The surface covered here joins a helical face to the neighbouring strands and loops, and mixes hydrophobic side chains with charged ones. It belongs to a DUF503 domain-containing protein from Oceanospirillales, and the binder is a nanobody of 123 residues.

Target sequence: MTPTQHPNTSALLIVEFRLRLDGSQTTTERTQRLAPLLRHWGKLPHIAINETSAGLDTERAHCTIVILNNDAGAARKNADDILAWSERNLNAWIEDFQISTQ

Starting nanobody: QVQLVETGGGLVQAGGSLRLSCVASGGTSSILAMGWFRQAPGKERDFVAGIYWSSGRTYYQDSVKGRFTISRDNAKNTVYLQMNSLKPEDTAVYYCKAVLLPFRTPEDDYDVWGRGTLVTVSS

Here is the predicted structure of the unmutated complex.
């Protein structure tokens, strides 16, 4: 078993995830497709989240999520919860993501 | 840890059909989503269809809607791509991809690709 983080270290996770928005025709629609995600998770004190999409590709969106927690396992569980929530609640395909730790 | 094997590619006439399969093995309990991508000669790898593992919700590239159907059989750890009404433009190597949940994926390798299966559609 490979440890995911140093267990006794506060964790800062930066999660970048990329979404495909089939049928999105404007950058306004791209942003609107993400609004439920930002609204739901952006109110929590340990999570900062923003759309970081660039350019004119209306069918691809990007989100950056910063998670601060007292435990690396807890922070990765937060990321899992966000991804699972996204499966159930967004009209968007999660194409890939990256996680950076500090 | 998770490995993906695609099968079902081949040569088919325009208007014909093929069914691709992708079998996942290894730590498959961490799978969030699976999908198909394709790469035509001289082009970048492009999304075809995706399915969320738990919910079964599906997504399609516009050019394949109504012709291609993605499905999964969770008991067999398999995702399928039924390709109907094939066109020469569908000729490509088709790759299976899995996206893995970070809490259950300790090696920080959150997306996994198969080796691909060639589909050739002749006119």
């Amino acid at each position: 078993m490979t440890p995911t983080q140093h267990p006794n270290t506060s964790a800062l996770l930066i999660v970048e995830f990329r979404l495909r928005l089939d049928g999105s025709q404007t950058t306004t629609e791209r942003t609107q497709r993400l609004a439920p995600l930002l609204r739901h998770w952006g109110k929590l004190p340990h999570i900062a989240i923003n759309e970081t999409s660039a350019g004119l590709d209306t069918e691809r969106a990007h989100c950056t999520i910063v998670i601060l927690n007292n435990d690396a396992g807890a922070a990765r569980k937060n990321a899992d919860d966000i991804l699972a929530w996204s499966e159930r609640n967004l009209n968007a395909w999660i194409e890939d993501f990256q996680i950076s730790t500090q | 840890q998770v490995q993906l094997v695609e099968t079902g590619g081949g040569l088919v006439q325009a208007g014909g059909s093929l069914r691709l399969s992708c079998v996942a093995s290894g730590g498959t309990s961490s799978i969030l989503a699976m999908g198909w991508f394709r790469q035509a000669p001289g082009k970048e790898r492009d999304f075809v269809a995706g399915i969320y593992w738990s919910s079964g919700r599906t997504y399609y590239q516009d050019s394949v809607k109504g012709r291609f159907t993605i499905s999964r059989d969770n008991a067999k750890n398999t995702v399928y791509l039924q390709m109907n009404s094939l066109k020469p433009e569908d000729t490509a190597v088709y790759y299976c991809k899995a996206v893995l949940l970070p809490f259950r994926t300790p090696e920080d390798d959150y997306d996994v690709w198969g080796r691909g299966t060639l589909v050739t559609v002749s006119s």

Both chains are numbered sequentially, without an antibody numbering scheme. All structures are computed, and each effect comes from comparing modelled interfaces, with nothing measured.

At the outset, the binder's CDR2 lies against target residues E87, A92, W93 and I94. Its CDR3 covers the helix from G73 to L83 and the strand residues F97 and I99. Each mutant is built on the current lead, initially the starting nanobody, and compared with it.

Predicted affinity after L100V is essentially unchanged. The CDR3 leucine only grazes target F97, and the shorter valine makes no lasting contact. The binder shifts, gaining hydrogen bonds to target N91 and R76 while losing others to E87. Position 100 seems to contribute little directly, and the starting design remains the lead.

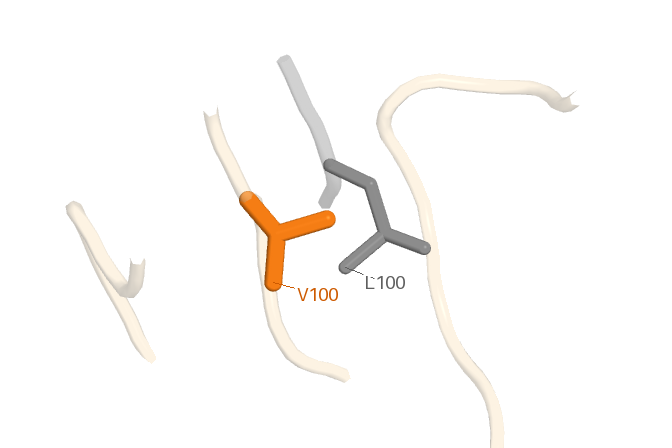
L100V, with no target residue near enough to draw; in the close-ups the old side chain is gray, the new one orange and target residues blue. The close-ups each come from a single predicted structure, whose polar contacts are dashed; the text goes by what most predictions agree on, which may be fewer bonds.

As for Y52L, the binder is predicted to bind far worse. The CDR2 tyrosine rests against target E87, W93 and I94 and hydrogen-bonds to the backbone of A92 and I94. With leucine, the model finds no reliable placement for the binder. A plausible reading is that this site needs a hydrogen-bonding side chain, which leucine lacks.

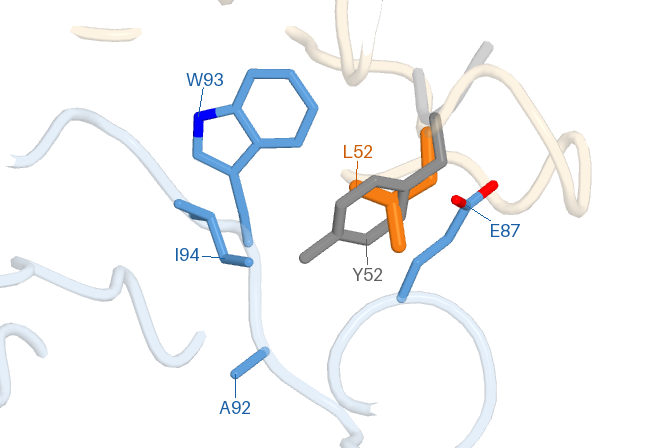
Y52L laid onto the earlier design's pose, with target E87, A92, W93 and I94.

Carrying D111Q, the binder forms a stronger modelled interaction than the current lead. The aspartate, late in CDR3, has no persistent target contact, whereas the glutamine lies against target D96 and hydrogen-bonds to the backbone of F97. Glutamine is longer, can donate a hydrogen bond and brings no negative charge near D96, any of which could help. This mutant becomes the lead.

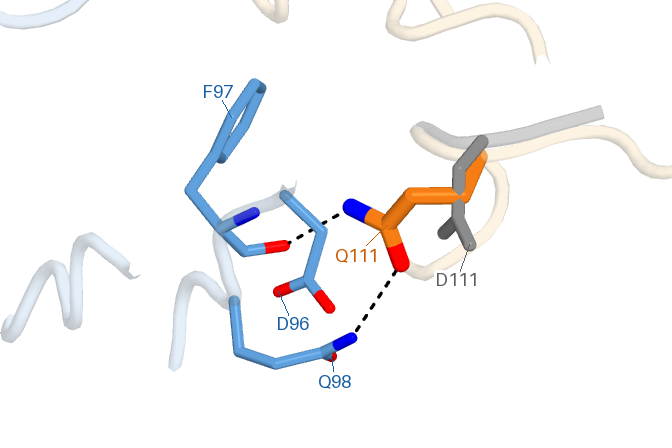
D111Q beside target D96, F97 and Q98.

If M34L/G35V/I51M/S55R is introduced, the target is expected to find the binder a much looser partner. Binder positions 34 and 35 have at most a glancing contact with target W93 before and after, while position 51 loses its backbone hydrogen bond to that residue. In CDR2, S55 gives up its hydrogen bonds to target E87, and the arginine lies against R88, a like charge. That exchange looks unfavorable, but the four substitutions cannot be judged separately.

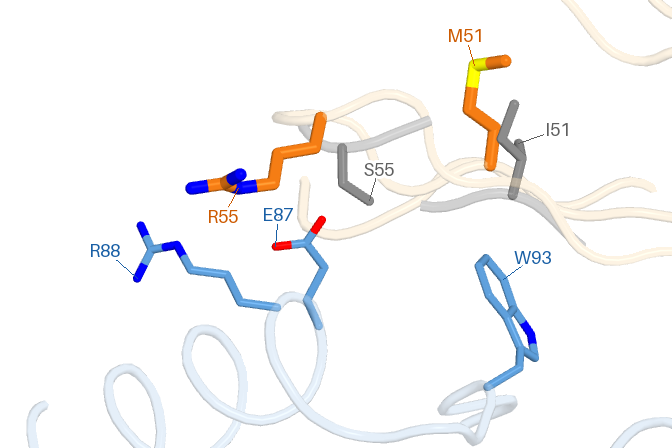
S55R and I51M with target E87, R88 and W93.

The F103Y mutant is predicted to bind about as tightly as the current lead. Either ring in CDR3 lies along target G73, R76, K77 and D80, and the backbone hydrogen bond to D80 persists. The added hydroxyl finds no evident partner, so the shared ring probably does the work. Phenylalanine stays.

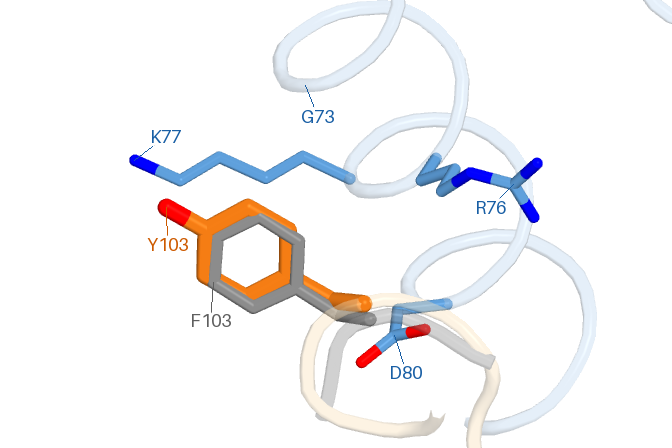
F103Y against target G73, R76, K77 and D80.

Set against the current lead, L32S/G35Y/I51T/L101E is far worse in predicted binding, and no dependable complex emerges. In the lead, binder L32 touches target L83, E87 and I94, G35 and I51 adjoin W93, and L101 rests on D80 and L83. The mutant makes both leucines polar, introduces an acid where D80 could repel it, and replaces a glycine with a bulky ring. Any of these could be responsible.

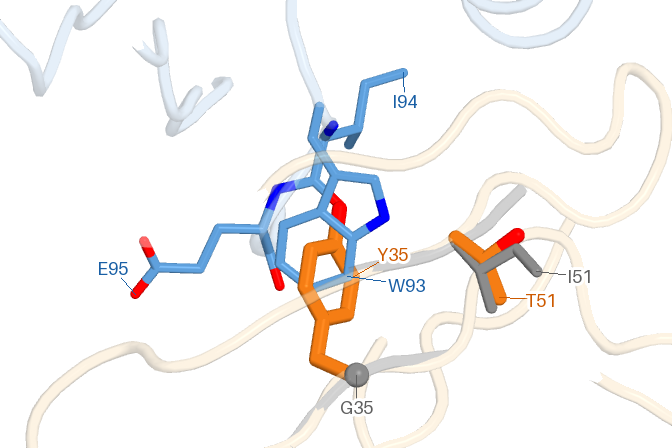
G35Y and I51T laid onto the earlier design's pose, with target W93, I94 and E95.

Computed affinity after G35T/W53F/L101I/Y110F is greatly reduced. Binder positions 35 and 53 remain marginal to target W93 and E87, respectively. The plainer changes are in CDR3, where I101 no longer sits firmly on target D80 and L83, and F110 lacks the tyrosine's hydrogen bond to R76 and only skims F97 and I99. The binder's K97 also loses a salt bridge to target D96. The loop appears less well seated, though no single cause is isolated.

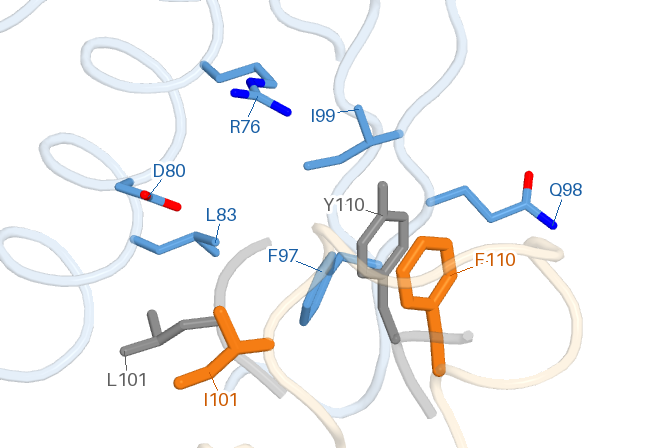
Y110F and L101I with target R76, D80, L83, F97, Q98 and I99.

As for K97N, predicted binding ends up far worse. This lysine at the base of CDR3 hydrogen-bonds to the backbone of target E95 and forms the salt bridge with D96, while asparagine keeps neither contact. Binder Q111 picks up a bond to the E95 backbone, evidently without making up the loss. The acidic strand seems to suit a long, positively charged side chain here.

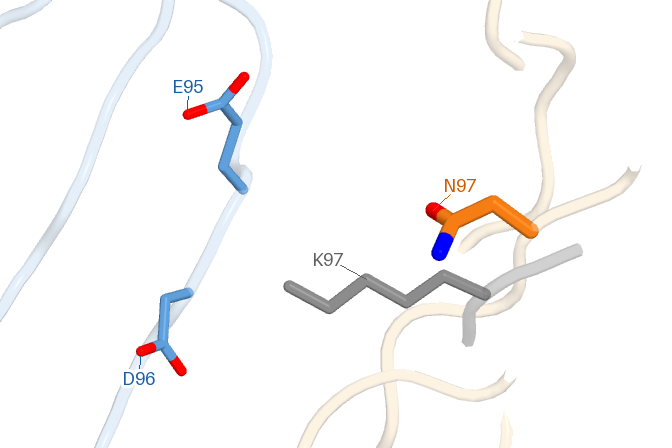
K97N near target E95 and D96.

With V99L, the modelled interaction is stronger than that of the current lead. The CDR3 valine contacts target F97, whereas leucine reaches I94 and D96. Its extra length probably lets it fit the strand more closely, even though binder Y59 and Y60 lose contact with target D22. The new lead carries V99L along with D111Q.

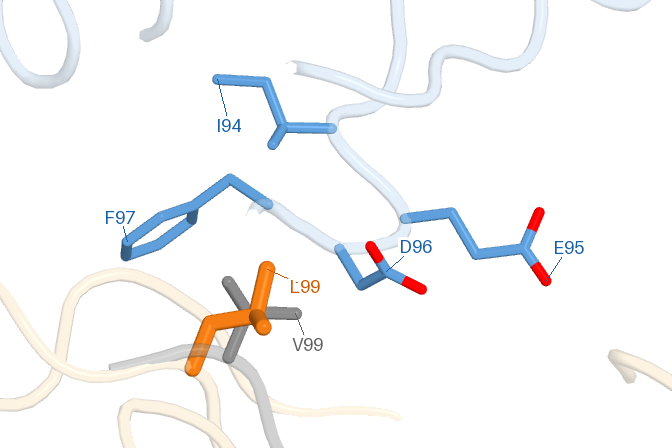
V99L along target I94, E95, D96 and F97.

If L101I is made alone, the target is expected to find the binder a looser partner. Leucine lies against D80 and L83 on the target helix, while isoleucine retains only a faint contact with D80. Binder L32 and S54 also lose contacts with target E87. Since the two side chains are isomers, shape is the likely cause: branching next to the backbone seems to fit this helix poorly.

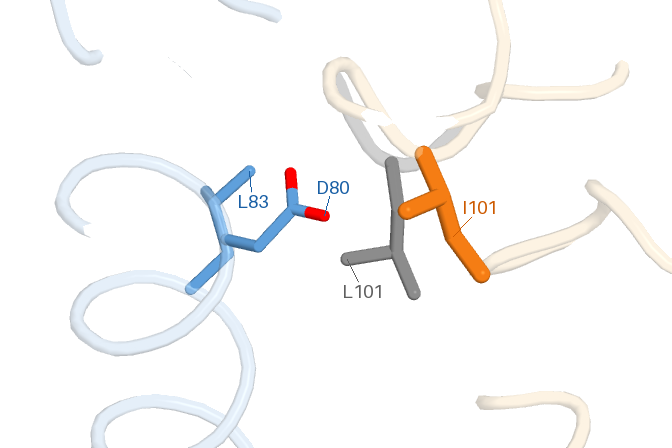
L101I beside target D80 and L83.

The Y52N/R104M/P106S/Y110F mutant is predicted to bind more tightly than the current lead. In CDR2, N52 keeps the hydrogen bonds to the backbone of target A92 and I94 and adds one to that of E87, while binder W53 and S55 also gain bonds to E87. A compact amide, able to donate and accept, is well suited to such exposed backbone. In CDR3, position 104 still only brushes target D80, and position 106 still makes no lasting contact. F110 trades the hydrogen bond to target R76 for side-chain packing and stays on F97 and I99.

The CDR2 network is an attractive explanation, but no substitution can be credited alone. Y110F also belongs to the much weaker G35T/W53F/L101I/Y110F mutant, a reminder that a group's outcome need not describe each member. All four new substitutions pass into the lead.

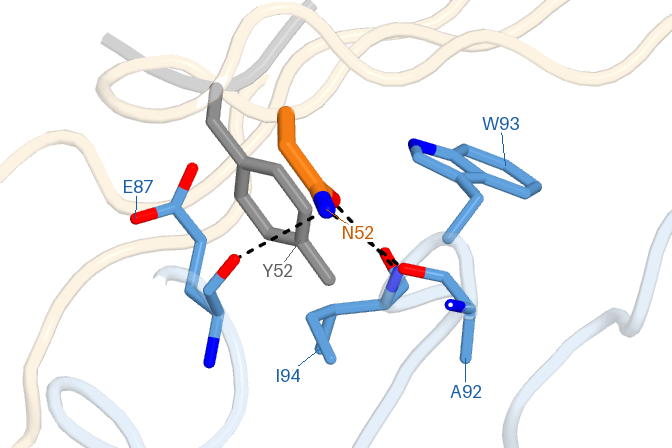
Y52N with target E87, A92, W93 and I94.

In this new background, F103Y comes out equivalent to the current lead in predicted binding. The ring again spans target G73, R76, K77 and D80, with the same backbone bond to D80. The hydroxyl appears tolerated but unrewarded, and phenylalanine is retained.

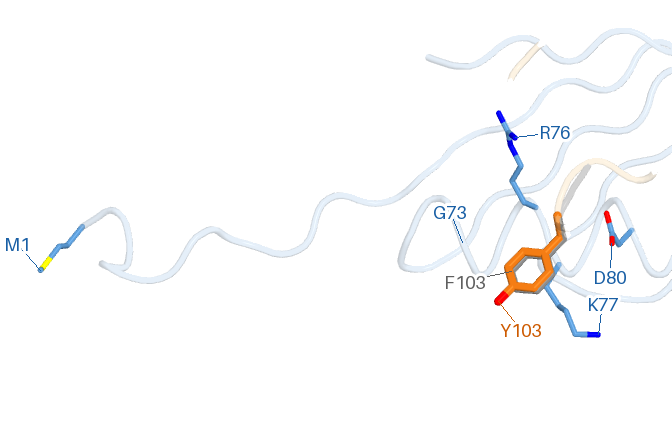
F103Y with target M1, G73, R76, K77 and D80.

Predicted affinity after I51A stays about the same. The CDR2 isoleucine bonds to target W93 through its backbone, and alanine keeps only a slight contact there. Neither that bond nor the larger side chain seems essential, and the lead keeps isoleucine.

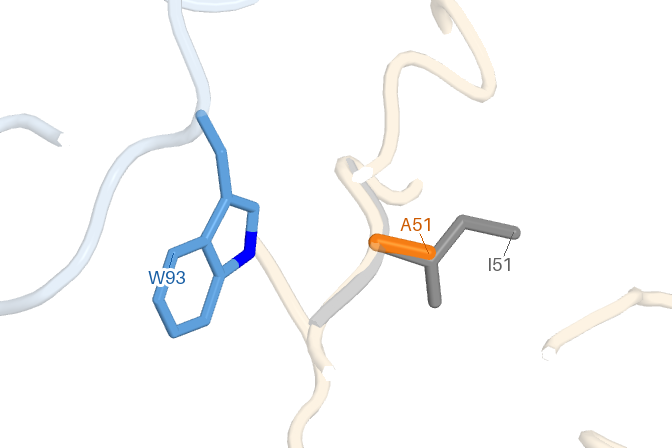
I51A near target W93.

As for N52V, the binder is computed to bind far worse, and it no longer settles into a credible pose. Valine is close to asparagine in size but has no side-chain group to bond with the backbone of target E87, A92 and I94. With tyrosine and asparagine accepted and leucine and valine strongly disfavored, hydrogen bonding appears to matter more than size at position 52.

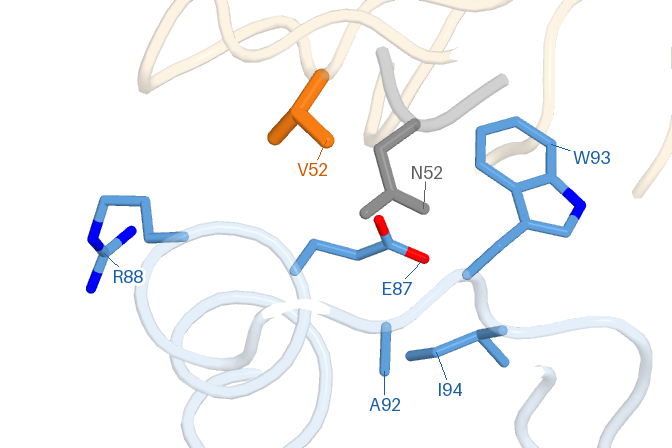
N52V with target E87, R88, A92, W93 and I94.

Carrying A33P, the binder forms a weaker modelled interaction than the current lead. The CDR1 alanine lightly touches target W93 and I94, while proline presses against both and against E87. Binder M34 and F37 gain contacts too, but N52 loses its contact with W93 and its bond to I94, and S55 loses a backbone bond to E87. The rigid ring may win its extra contact by disturbing the more valuable CDR2 network.

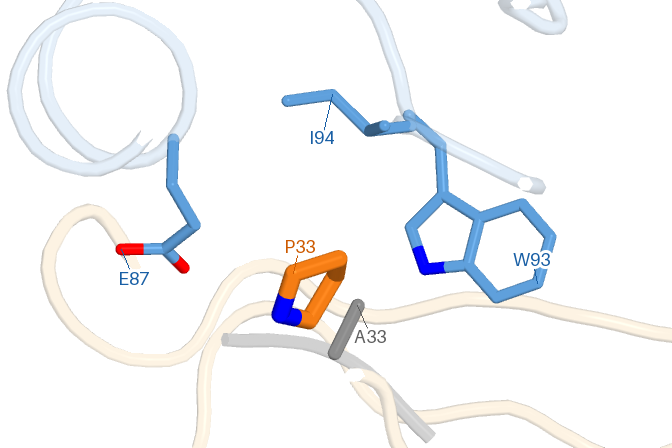
A33P against target E87, W93 and I94.

If W53G/R57K/L99I/F103Y is introduced, the target is expected to find the binder a much looser partner. G53 loses the backbone bond to target E87, and K57 keeps the bond to N91 without arginine's packing against N91 and A92. Binder I99 contacts target E95 and F97 instead of I94, D96 and F97, while Y103 preserves the phenylalanine's contacts. N52 also loses its bonds to E87 and I94. Because F103Y alone is neutral, suspicion falls on the other three, without separating them.

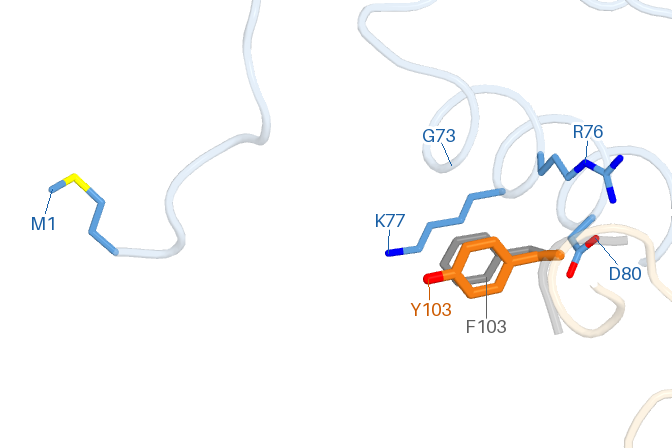
F103Y, from the W53G/R57K/L99I/F103Y mutant, with target M1, G73, R76, K77 and D80.

The best design overall is Y52N/V99L/R104M/P106S/Y110F/D111Q. Its interface is modelled with confidence, and its predicted binding is far better than that of the starting nanobody.

Final nanobody: QVQLVETGGGLVQAGGSLRLSCVASGGTSSILAMGWFRQAPGKERDFVAGINWSSGRTYYQDSVKGRFTISRDNAKNTVYLQMNSLKPEDTAVYYCKALLLPFMTSEDDFQVWGRGTLVTVSS

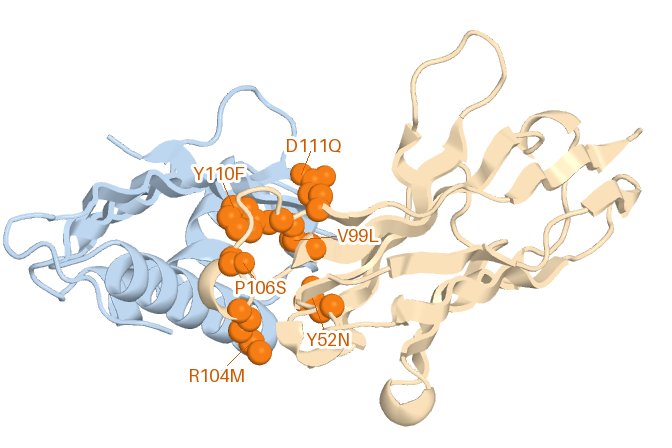
The final complex, with the target pale blue, the binder pale orange and the side chains that differ from the start as orange spheres.

Around target E87, A92 and I94, the predictions favor a hydrogen-bonding side chain at binder position 52, with asparagine in the best design and S54 and S55 bonding to E87 alongside it. Along the strand from I94 to F97, they favor a long basic residue at binder position 97, leucine over valine at 99, and glutamine over aspartate at 111. On the helix around D80, they favor leucine at 101 and accept either phenylalanine or tyrosine at 103. Binder P102 and F110 cover target F97 and I99, and D108 pairs with R76, although their individual contributions are untested.

The predictions argue against an aliphatic residue at binder position 52, asparagine at 97, isoleucine at 101 and proline at 33. Replacing G35 or putting arginine at 55 also warrants caution, though that evidence comes only from combined substitutions. Above all, they favor designs that fit the target's strand closely while keeping the CDR2 hydrogen bonds intact.